User: The target is the transcription regulator PadR N-terminal domain-containing protein from Eubacteriales.

Target sequence: MKNMASLEETIKENFRYGITDMLILKLLTEEDKYVYQITRDLEEKSNGVFKVSKVSLYIPLNRMAQRHFVEEYKMPIKGGRYRKYYRITETGRNYLNFMEKEYRALHKSTLQIMRGGTETPPRGKAN

Starting minibinder: DMTLEELAELLETAEDDDEFAEIMSAMLELVKAEIRRNGEADDDEEVRELAYRRLRRFADAYFN

Computed backbone of the complex, before any changes:
């Protein structure tokens, strides 16, 4: 059943939508990774803020593969089995750069409004 | 036919990547069909993008 905790989760999802994609792409610039590595790295590097289940992670990965931001390949592991790895593409790197710039601009503007304009803008800033 | 919640329950029991992918694909197609049926979109790319967002929201609520 839905309750106030459900509303809080909805708010968190709304704030994090799109940001998770940016973080996944950033992690893949370090090295090619499979799903478990991405889940672990997100949680550890965010100090628990970005906890994304394996199930939930497949959705943004599938979307980014459809957009050609990442590509998949298989690597052999013990027992003759394979593991699916993801690799960021050059298109994905270009989009990551755009996403980071947009996020930085959004973050700066958001904080300025949240502070209520309590400081006078110094010379050389917007406004 | 199965509901999105019934498919999510089935997904929790998936034991290999092929079964997982099959169930995830069924969930995505169900959301796409709902979007078209409700007249929310009818362009393939628009339907797919809206379906991804809706399914992501569902999965975050259900599994996290």
């Amino acid at each position: 059943m839905k309750n106030m905790a459900s509303l809080e989760e909805t708010i968190k999802e709304n704030f994090r939508y799109g940001i998770t994609d940016m973080l996944i792409l950033k992690l893949l610039t370090e090295e090619d990774k499979y799903v478990y590595q991405i889940t672990r790295d997100l949680e550890e590097k965010s100090n628990g803020v970005f906890k994304v289940s394996k199930v939930s992670l497949y959705i943004p990965l599938n979307r980014m593969a459809q957009r050609h931001f990442v590509e998949e390949y298989k690597m052999p592991i013990k027992g003759g089995r394979y593991r699916k790895y993801y690799r960021i593409t050059e298109t994905g790197r270009n989009y990551l750069n755009f996403m980071e710039k947009e996020y930085r601009a959004l973050h700066k503007s958001t904080l300025q409004i949240m502070r209520g304009g309590t400081e006078t803008p110094p010379r050389g800033k917007a406004n | 036919d199965m509901t999105l919640e019934e498919l999510a329950e089935l997904l929790e029991t998936a034991e290999d990547d092929d079964e997982f992918a099959e169930i995830m694909s069924a969930m995505l197609e169900l959301v796409k069909a709902e979007i078209r049926r409700n007249g929310e979109a009818d362009d393939d790319e628009e339907v797919r993008e809206l379906a991804y967002r809706r399914l992501r929201r569902f999965a975050d609520a259900y599994f996290n």

Reply: All structures and outcomes here are computed predictions, with no laboratory measurement behind them.

User: What is the expected outcome of glutamate in place of the binder's Phe20 and glutamine in place of its Arg48?

Reply: Probably improved binding. Phe20 lies against target Val55 and Tyr58. Glutamate stays against Tyr58, hydrogen-bonds to it and forms a salt bridge with target Lys54, so this site seems to suit an acid. Gln48 hydrogen-bonds to target Gln66, where arginine had no lasting partner, and binder residues 16 to 18 gain polar contacts. Either change could be responsible, and both enter the current lead.

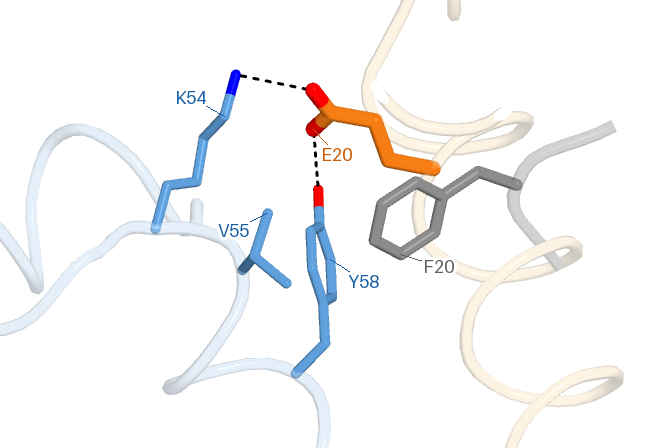
Glutamate (orange) in place of Phe20 (gray), with target Lys54, Val55 and Tyr58 (blue). The close-ups each come from a single predicted structure, whose polar contacts are dashed; the text counts only contacts that most of the models share.

User: Does valine in place of Met24 weaken or strengthen the grip?

Reply: It is predicted to strengthen it, and valine is kept. Methionine, in the second helix, reaches target Val55, Tyr58 and Ile59, while valine touches only Tyr58. Two hydrogen bonds to target Gln66 also disappear. The contacts don't explain the gain, though a compact side chain may let the helix sit better.

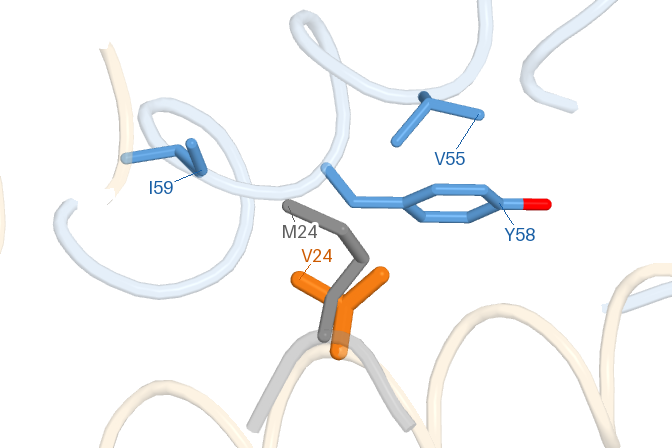
Valine in place of Met24, with target Val55, Tyr58 and Ile59.

User: What happens with aspartate in place of Glu15, glutamate in place of Asp16 and leucine in place of Glu20?

Reply: Binding likely falls sharply, so the current lead stays. Leucine still touches target Tyr58 but cannot hydrogen-bond to it or pair with Lys54. In the binder's loop, Glu16 gains a salt bridge to target Arg81 but loses aspartate's hydrogen bond to the Tyr82 backbone. Either loss could matter, while position 15 is marginal before and after.

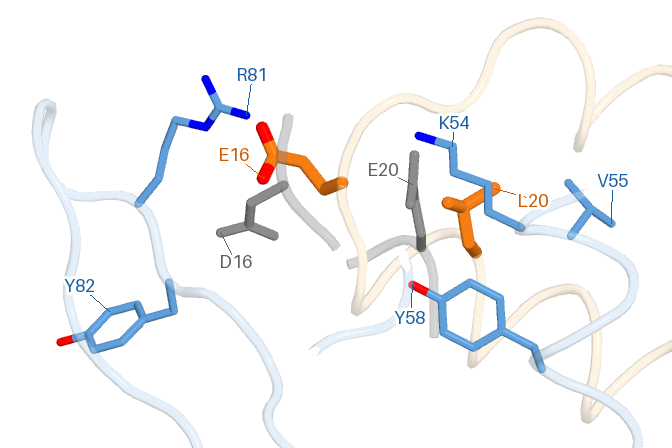
Leucine in place of Glu20 and glutamate in place of Asp16, with target Lys54, Tyr58, Arg81 and Tyr82.

User: What is expected from threonine in place of Glu20, lysine in place of Glu45 and leucine in place of Tyr52?

Reply: Probably much weaker binding, and none is kept. The model cannot place this variant reliably, so its contacts are unknown. The changes remove the acids that pair with target Lys54 and Arg67, plus a ring resting on target Ile59 and Arg63, and the blame cannot be divided.

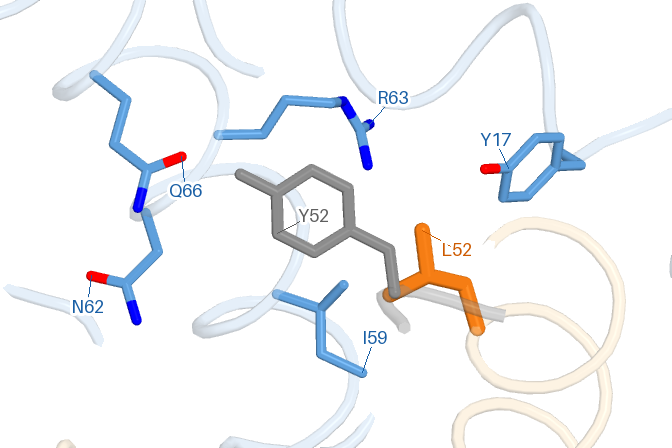
Leucine in place of Tyr52, with target Ile59, Asn62, Arg63 and Gln66.

User: Is the grip weaker or stronger with lysine in place of Ser25 and valine in place of Ala59?

Reply: Stronger, the model predicts, and both join the current lead. Ser25 only grazes target Asn62, whereas lysine reaches a salt bridge with target Glu72, despite nearing the positive Lys84. In the third helix, Ala59 just brushes target Ser56, while the larger valine meets target Val55, plausibly filling a hydrophobic gap.

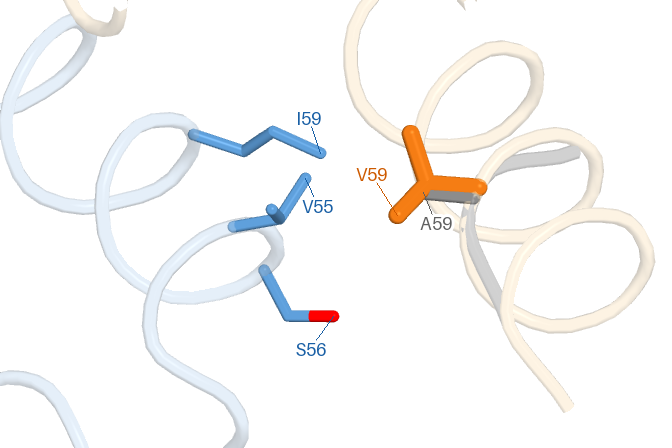
Valine in place of Ala59, with target Val55, Ser56 and Ile59.

User: What happens to binding with alanine in place of Leu28 and isoleucine in place of Leu55?

Reply: It likely goes down, so both leucines stay. Alanine loses leucine's contact with target Asn62. Ile55 still meets target Ile59, but the binder's Phe63 leaves target Val55. Lost bulk or altered branching may disturb the fit.

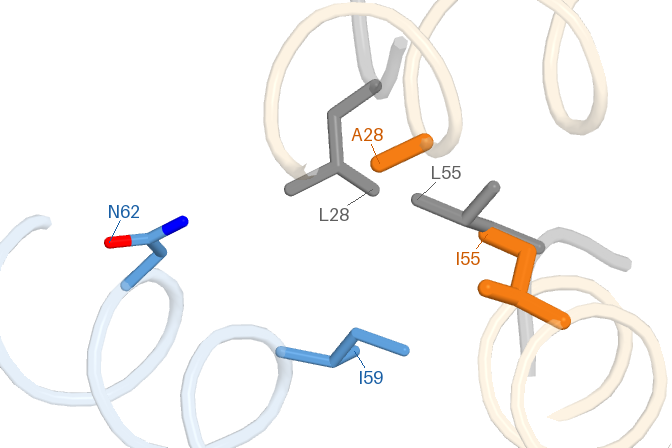
Isoleucine in place of Leu55 and alanine in place of Leu28, with target Ile59 and Asn62.

User: What is the expected outcome of isoleucine in place of Leu11, leucine in place of Asp18 and serine in place of Ala21?

Reply: Probably improved binding, and all three carry forward. Position 11 keeps its contact with target Val55. Leu18 trades salt bridges with target Lys74 and Lys84 for contact with Tyr82, suggesting these strands welcome a hydrophobic partner. Ser21 keeps alanine's contacts with target Tyr58 and Lys84 and adds a hydrogen bond to that lysine.

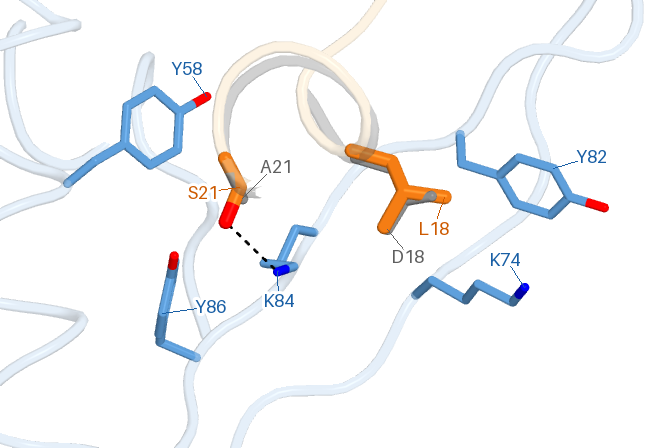
Leucine in place of Asp18 and serine in place of Ala21, with target Tyr58, Lys74, Tyr82 and Lys84.

User: Does alanine in place of Glu19 loosen or tighten the grip?

Reply: Neither, as modelled, and glutamate stays. Although its neighbours in the helix touch the target, position 19 makes no lasting contact with either side chain.

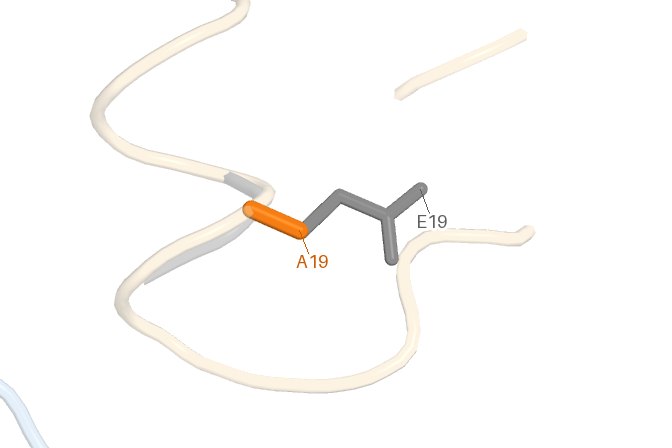
Alanine in place of Glu19, with no target residue close enough to draw.

User: What happens with arginine in place of Lys25, lysine in place of Val59 and methionine in place of Asn64?

Reply: Binding likely drops steeply, and the variant is set aside. Arg25 loses the salt bridge to target Glu72, and Met64 loses asparagine's faint contacts. Lys59 gives up target Ile59 and puts a charge beside Val55, probably a poor match for that hydrophobic patch. The binder shifts, and its Asp60 loses a hydrogen bond to target Ser56.

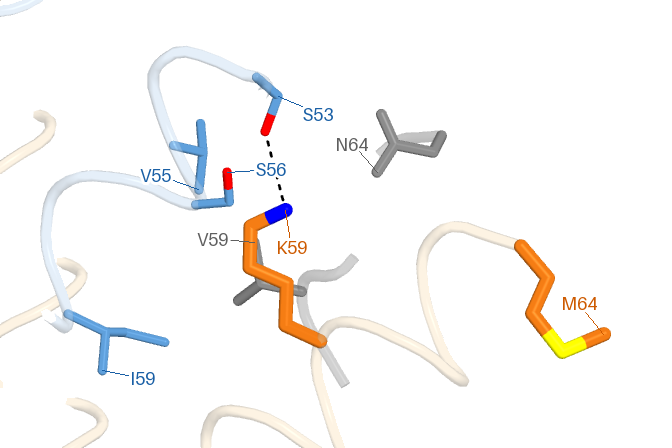
Lysine in place of Val59 and methionine in place of Asn64, with target Ser53, Val55, Ser56 and Ile59.

User: What is expected from aspartate in place of Glu15, leucine in place of Lys25 and isoleucine in place of Arg56?

Reply: Probably unchanged binding, so the current lead stands. Position 15 still skims target Arg81, and Ile56 touches target Tyr17 and Ile59 as arginine does. Leu25 exchanges the bridge to target Glu72 for contact with Asn62, suggesting that bridge is dispensable.

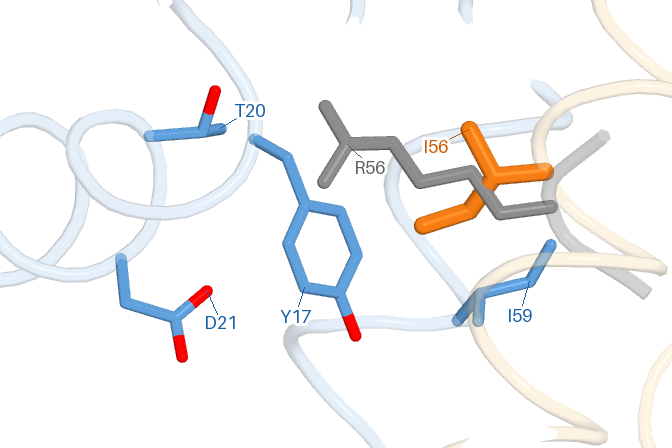
Isoleucine in place of Arg56, with target Tyr17, Thr20, Asp21 and Ile59.

User: Is the grip weaker or stronger with asparagine in place of Asp17 and lysine in place of Glu49?

Reply: Far weaker, by prediction, and neither is kept. Asn17 stays against target Arg83 and Lys84 with rearranged hydrogen bonds, but lacks the negative charge. Lys49 loses glutamate's salt bridges to target Arg63 and Arg67 and touches nothing steadily. Both changes plausibly make the binder a poorer match for this positive surface.

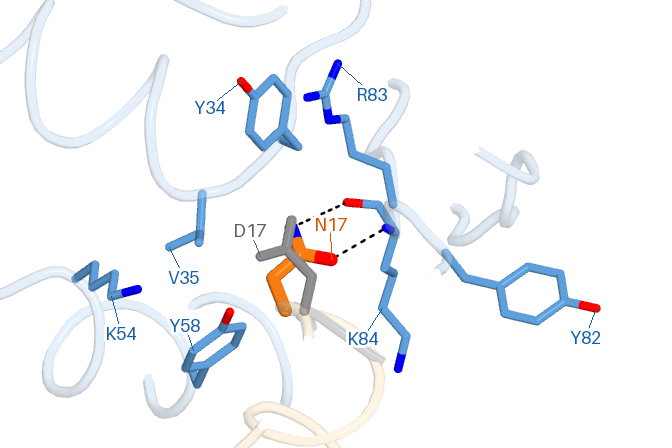
Asparagine in place of Asp17, with target Tyr58, Tyr82, Arg83 and Lys84.

User: What happens to binding with histidine in place of Leu28 and arginine in place of Glu29?

Reply: It likely plunges, with no dependable placement of the binder, so the current lead remains. Leu28 now only grazes target Asn62 and Glu29 has no regular partner, so their contacts don't explain the drop.

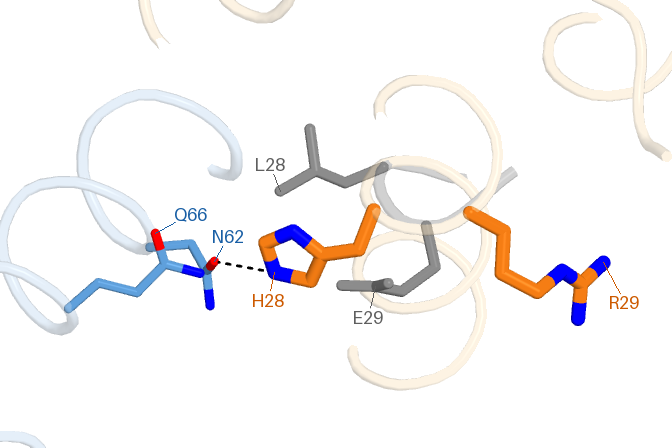
Histidine in place of Leu28 and arginine in place of Glu29, with target Asn62 and Gln66.

User: What is the expected outcome of methionine in place of Leu10?

Reply: Probably unchanged binding, and leucine stays. Neither side chain engages the target from this spot in the first helix, though the binder's Arg56 slips off target Tyr17.

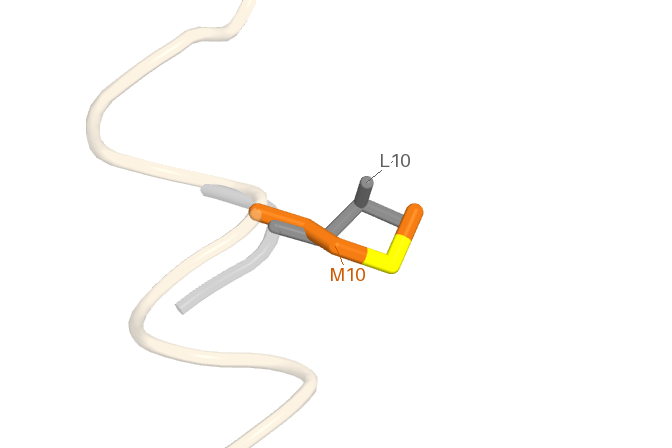
Methionine in place of Leu10, with no target residue within drawing range.

User: Do histidine in place of Glu20 and phenylalanine in place of Glu49 weaken or strengthen the grip?

Reply: They are predicted to weaken it greatly and are dropped. His20 touches target Tyr58 but loses the hydrogen bond and the bridge to Lys54. Phe49 meets target Tyr17 at the cost of both bridges to Arg63 and Arg67. Ring contacts seem a poor substitute for these charge pairs.

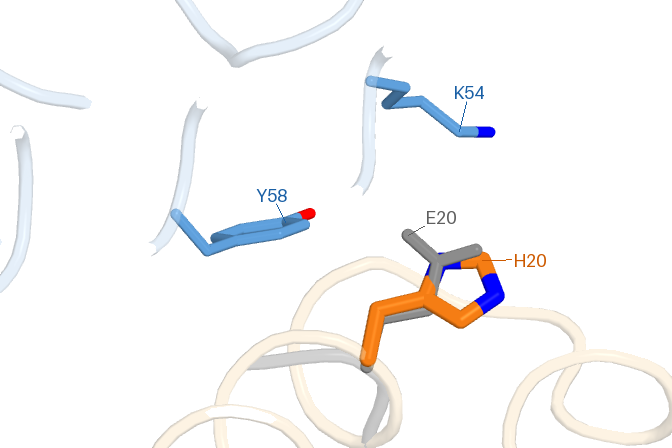
Histidine in place of Glu20, with target Lys54 and Tyr58.

User: What happens to binding with arginine in place of Glu9?

Reply: It likely stays put, and glutamate is retained. Neither residue holds a target contact, which is probably why reversing the charge matters so little here.

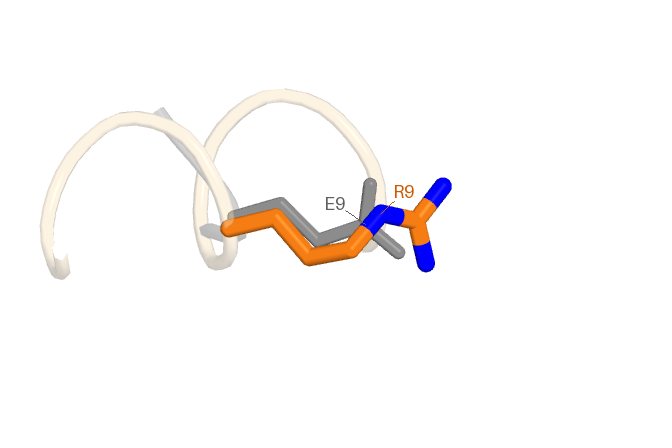
Arginine in place of Glu9, with no target residue near enough to show.

User: What is expected from glutamate in place of Asp16 and phenylalanine in place of Arg53?

Reply: Probably greatly diminished binding, so neither carries forward. Position 53 is at the fringe either way, near target Tyr17. Glu16 again bridges to target Arg81 but abandons Tyr82, while the binder's Asp17 leaves target Arg83 and its Leu18 leaves Tyr82. One extra carbon may be enough to unseat this segment.

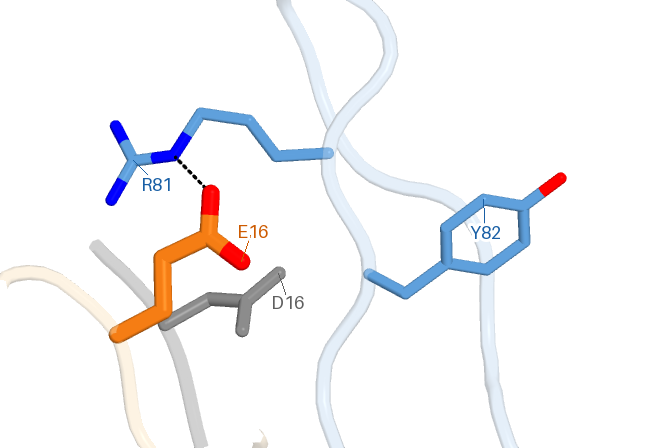
Glutamate in place of Asp16, with target Arg81 and Tyr82.

User: Is the grip weaker or stronger with serine in place of Asp1, glutamine in place of Tyr52 and arginine in place of Tyr62?

Reply: Stronger, in the prediction, and all three enter the current lead. Binder positions 1 and 62 have no lasting target contact before or after. Gln52 keeps tyrosine's contacts with target Ile59 and Arg63 but moves its hydrogen bond from Asn62 to Arg63, and the binder's Ser21 and Lys25 take up Asn62. That points to glutamine, though its effect is not isolated.

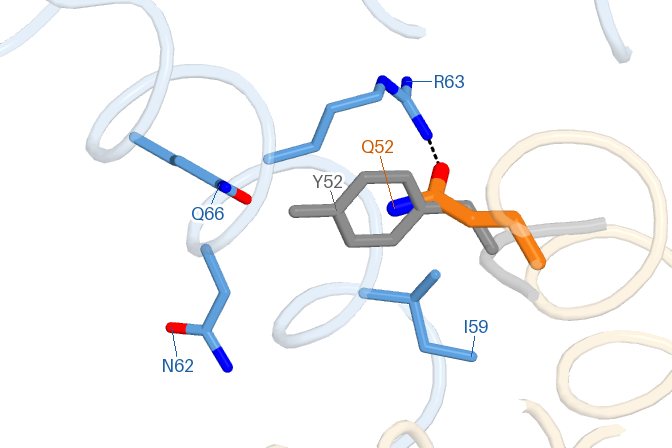
Glutamine in place of Tyr52, with target Ile59, Asn62, Arg63 and Gln66.

User: What happens with isoleucine in place of Asp16 and aspartate in place of Glu22?

Reply: Binding likely falls a long way, and both are discarded. Position 22 only brushes target Lys84 either way. Isoleucine cannot make aspartate's hydrogen bond to the target's Tyr82 backbone and loses touch with the target, while the binder's Asp17 lets go of target Arg83 and Lys84. Asp16 appears to anchor the loop.

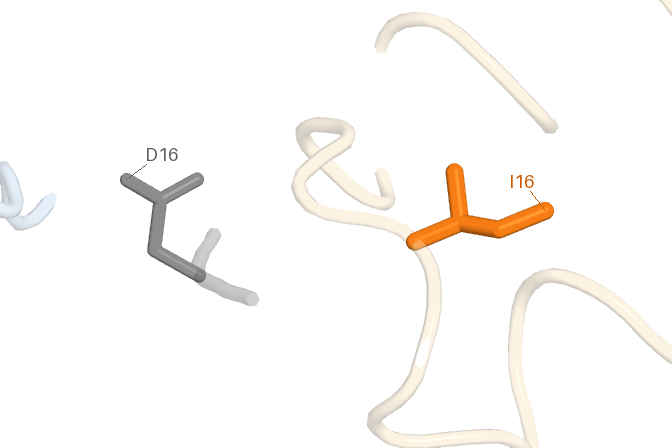
Isoleucine in place of Asp16, with the old binder laid onto the new pose and no target residue close enough to draw.

User: Which design comes out best, and what does this target want?

Reply: The current lead has a confidently modelled interface and is predicted to bind far better than the start.

Final sequence: SMTLEELAELIETAEDDLEESEIVKAMLELVKAEIRRNGEADDDEEVQELAQRRLRRFVDARFN

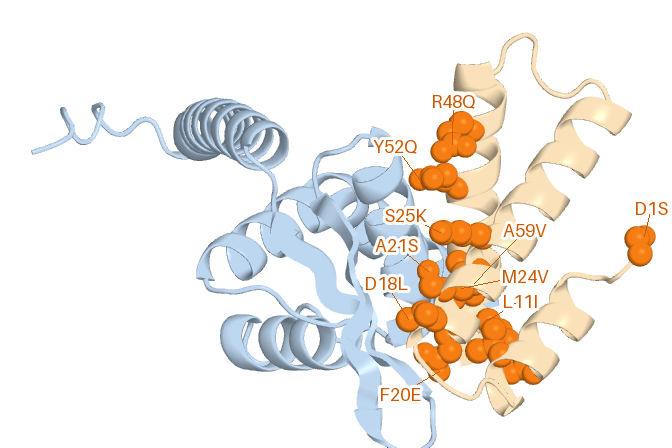
The final complex, with the target pale blue, the binder pale orange and side chains that differ from the start as orange spheres.

The predictions favor a hydrophobic centre with well-matched polar edges, though most changes come in groups, so individual preferences are inferences. The binder's Ile11, Leu55, Val59 and Phe63 cover target Val55 and Ile59, and valine is preferred to methionine at 24, beside target Tyr58.

Along the target's strands, they favor the short Asp16 at the Tyr82 backbone, Asp17 beside Arg83 and Lys84, hydrophobic Leu18 against Tyr82, and the small, polar Ser21 at Lys84. Along its helices, they favor Glu20 for Lys54 and Tyr58, Gln52 for Arg63, and Glu49, which pairs with target arginines in earlier leads and hydrogen-bonds to target Tyr17 in the final one.

Binder positions 9, 10, 15, 19 and 56 look tolerant of the changes tried. The predictions argue against replacing the acids at 16, 17, 20 and 49, even with another acid at 16, against a charge at 59, and against giving up Leu28.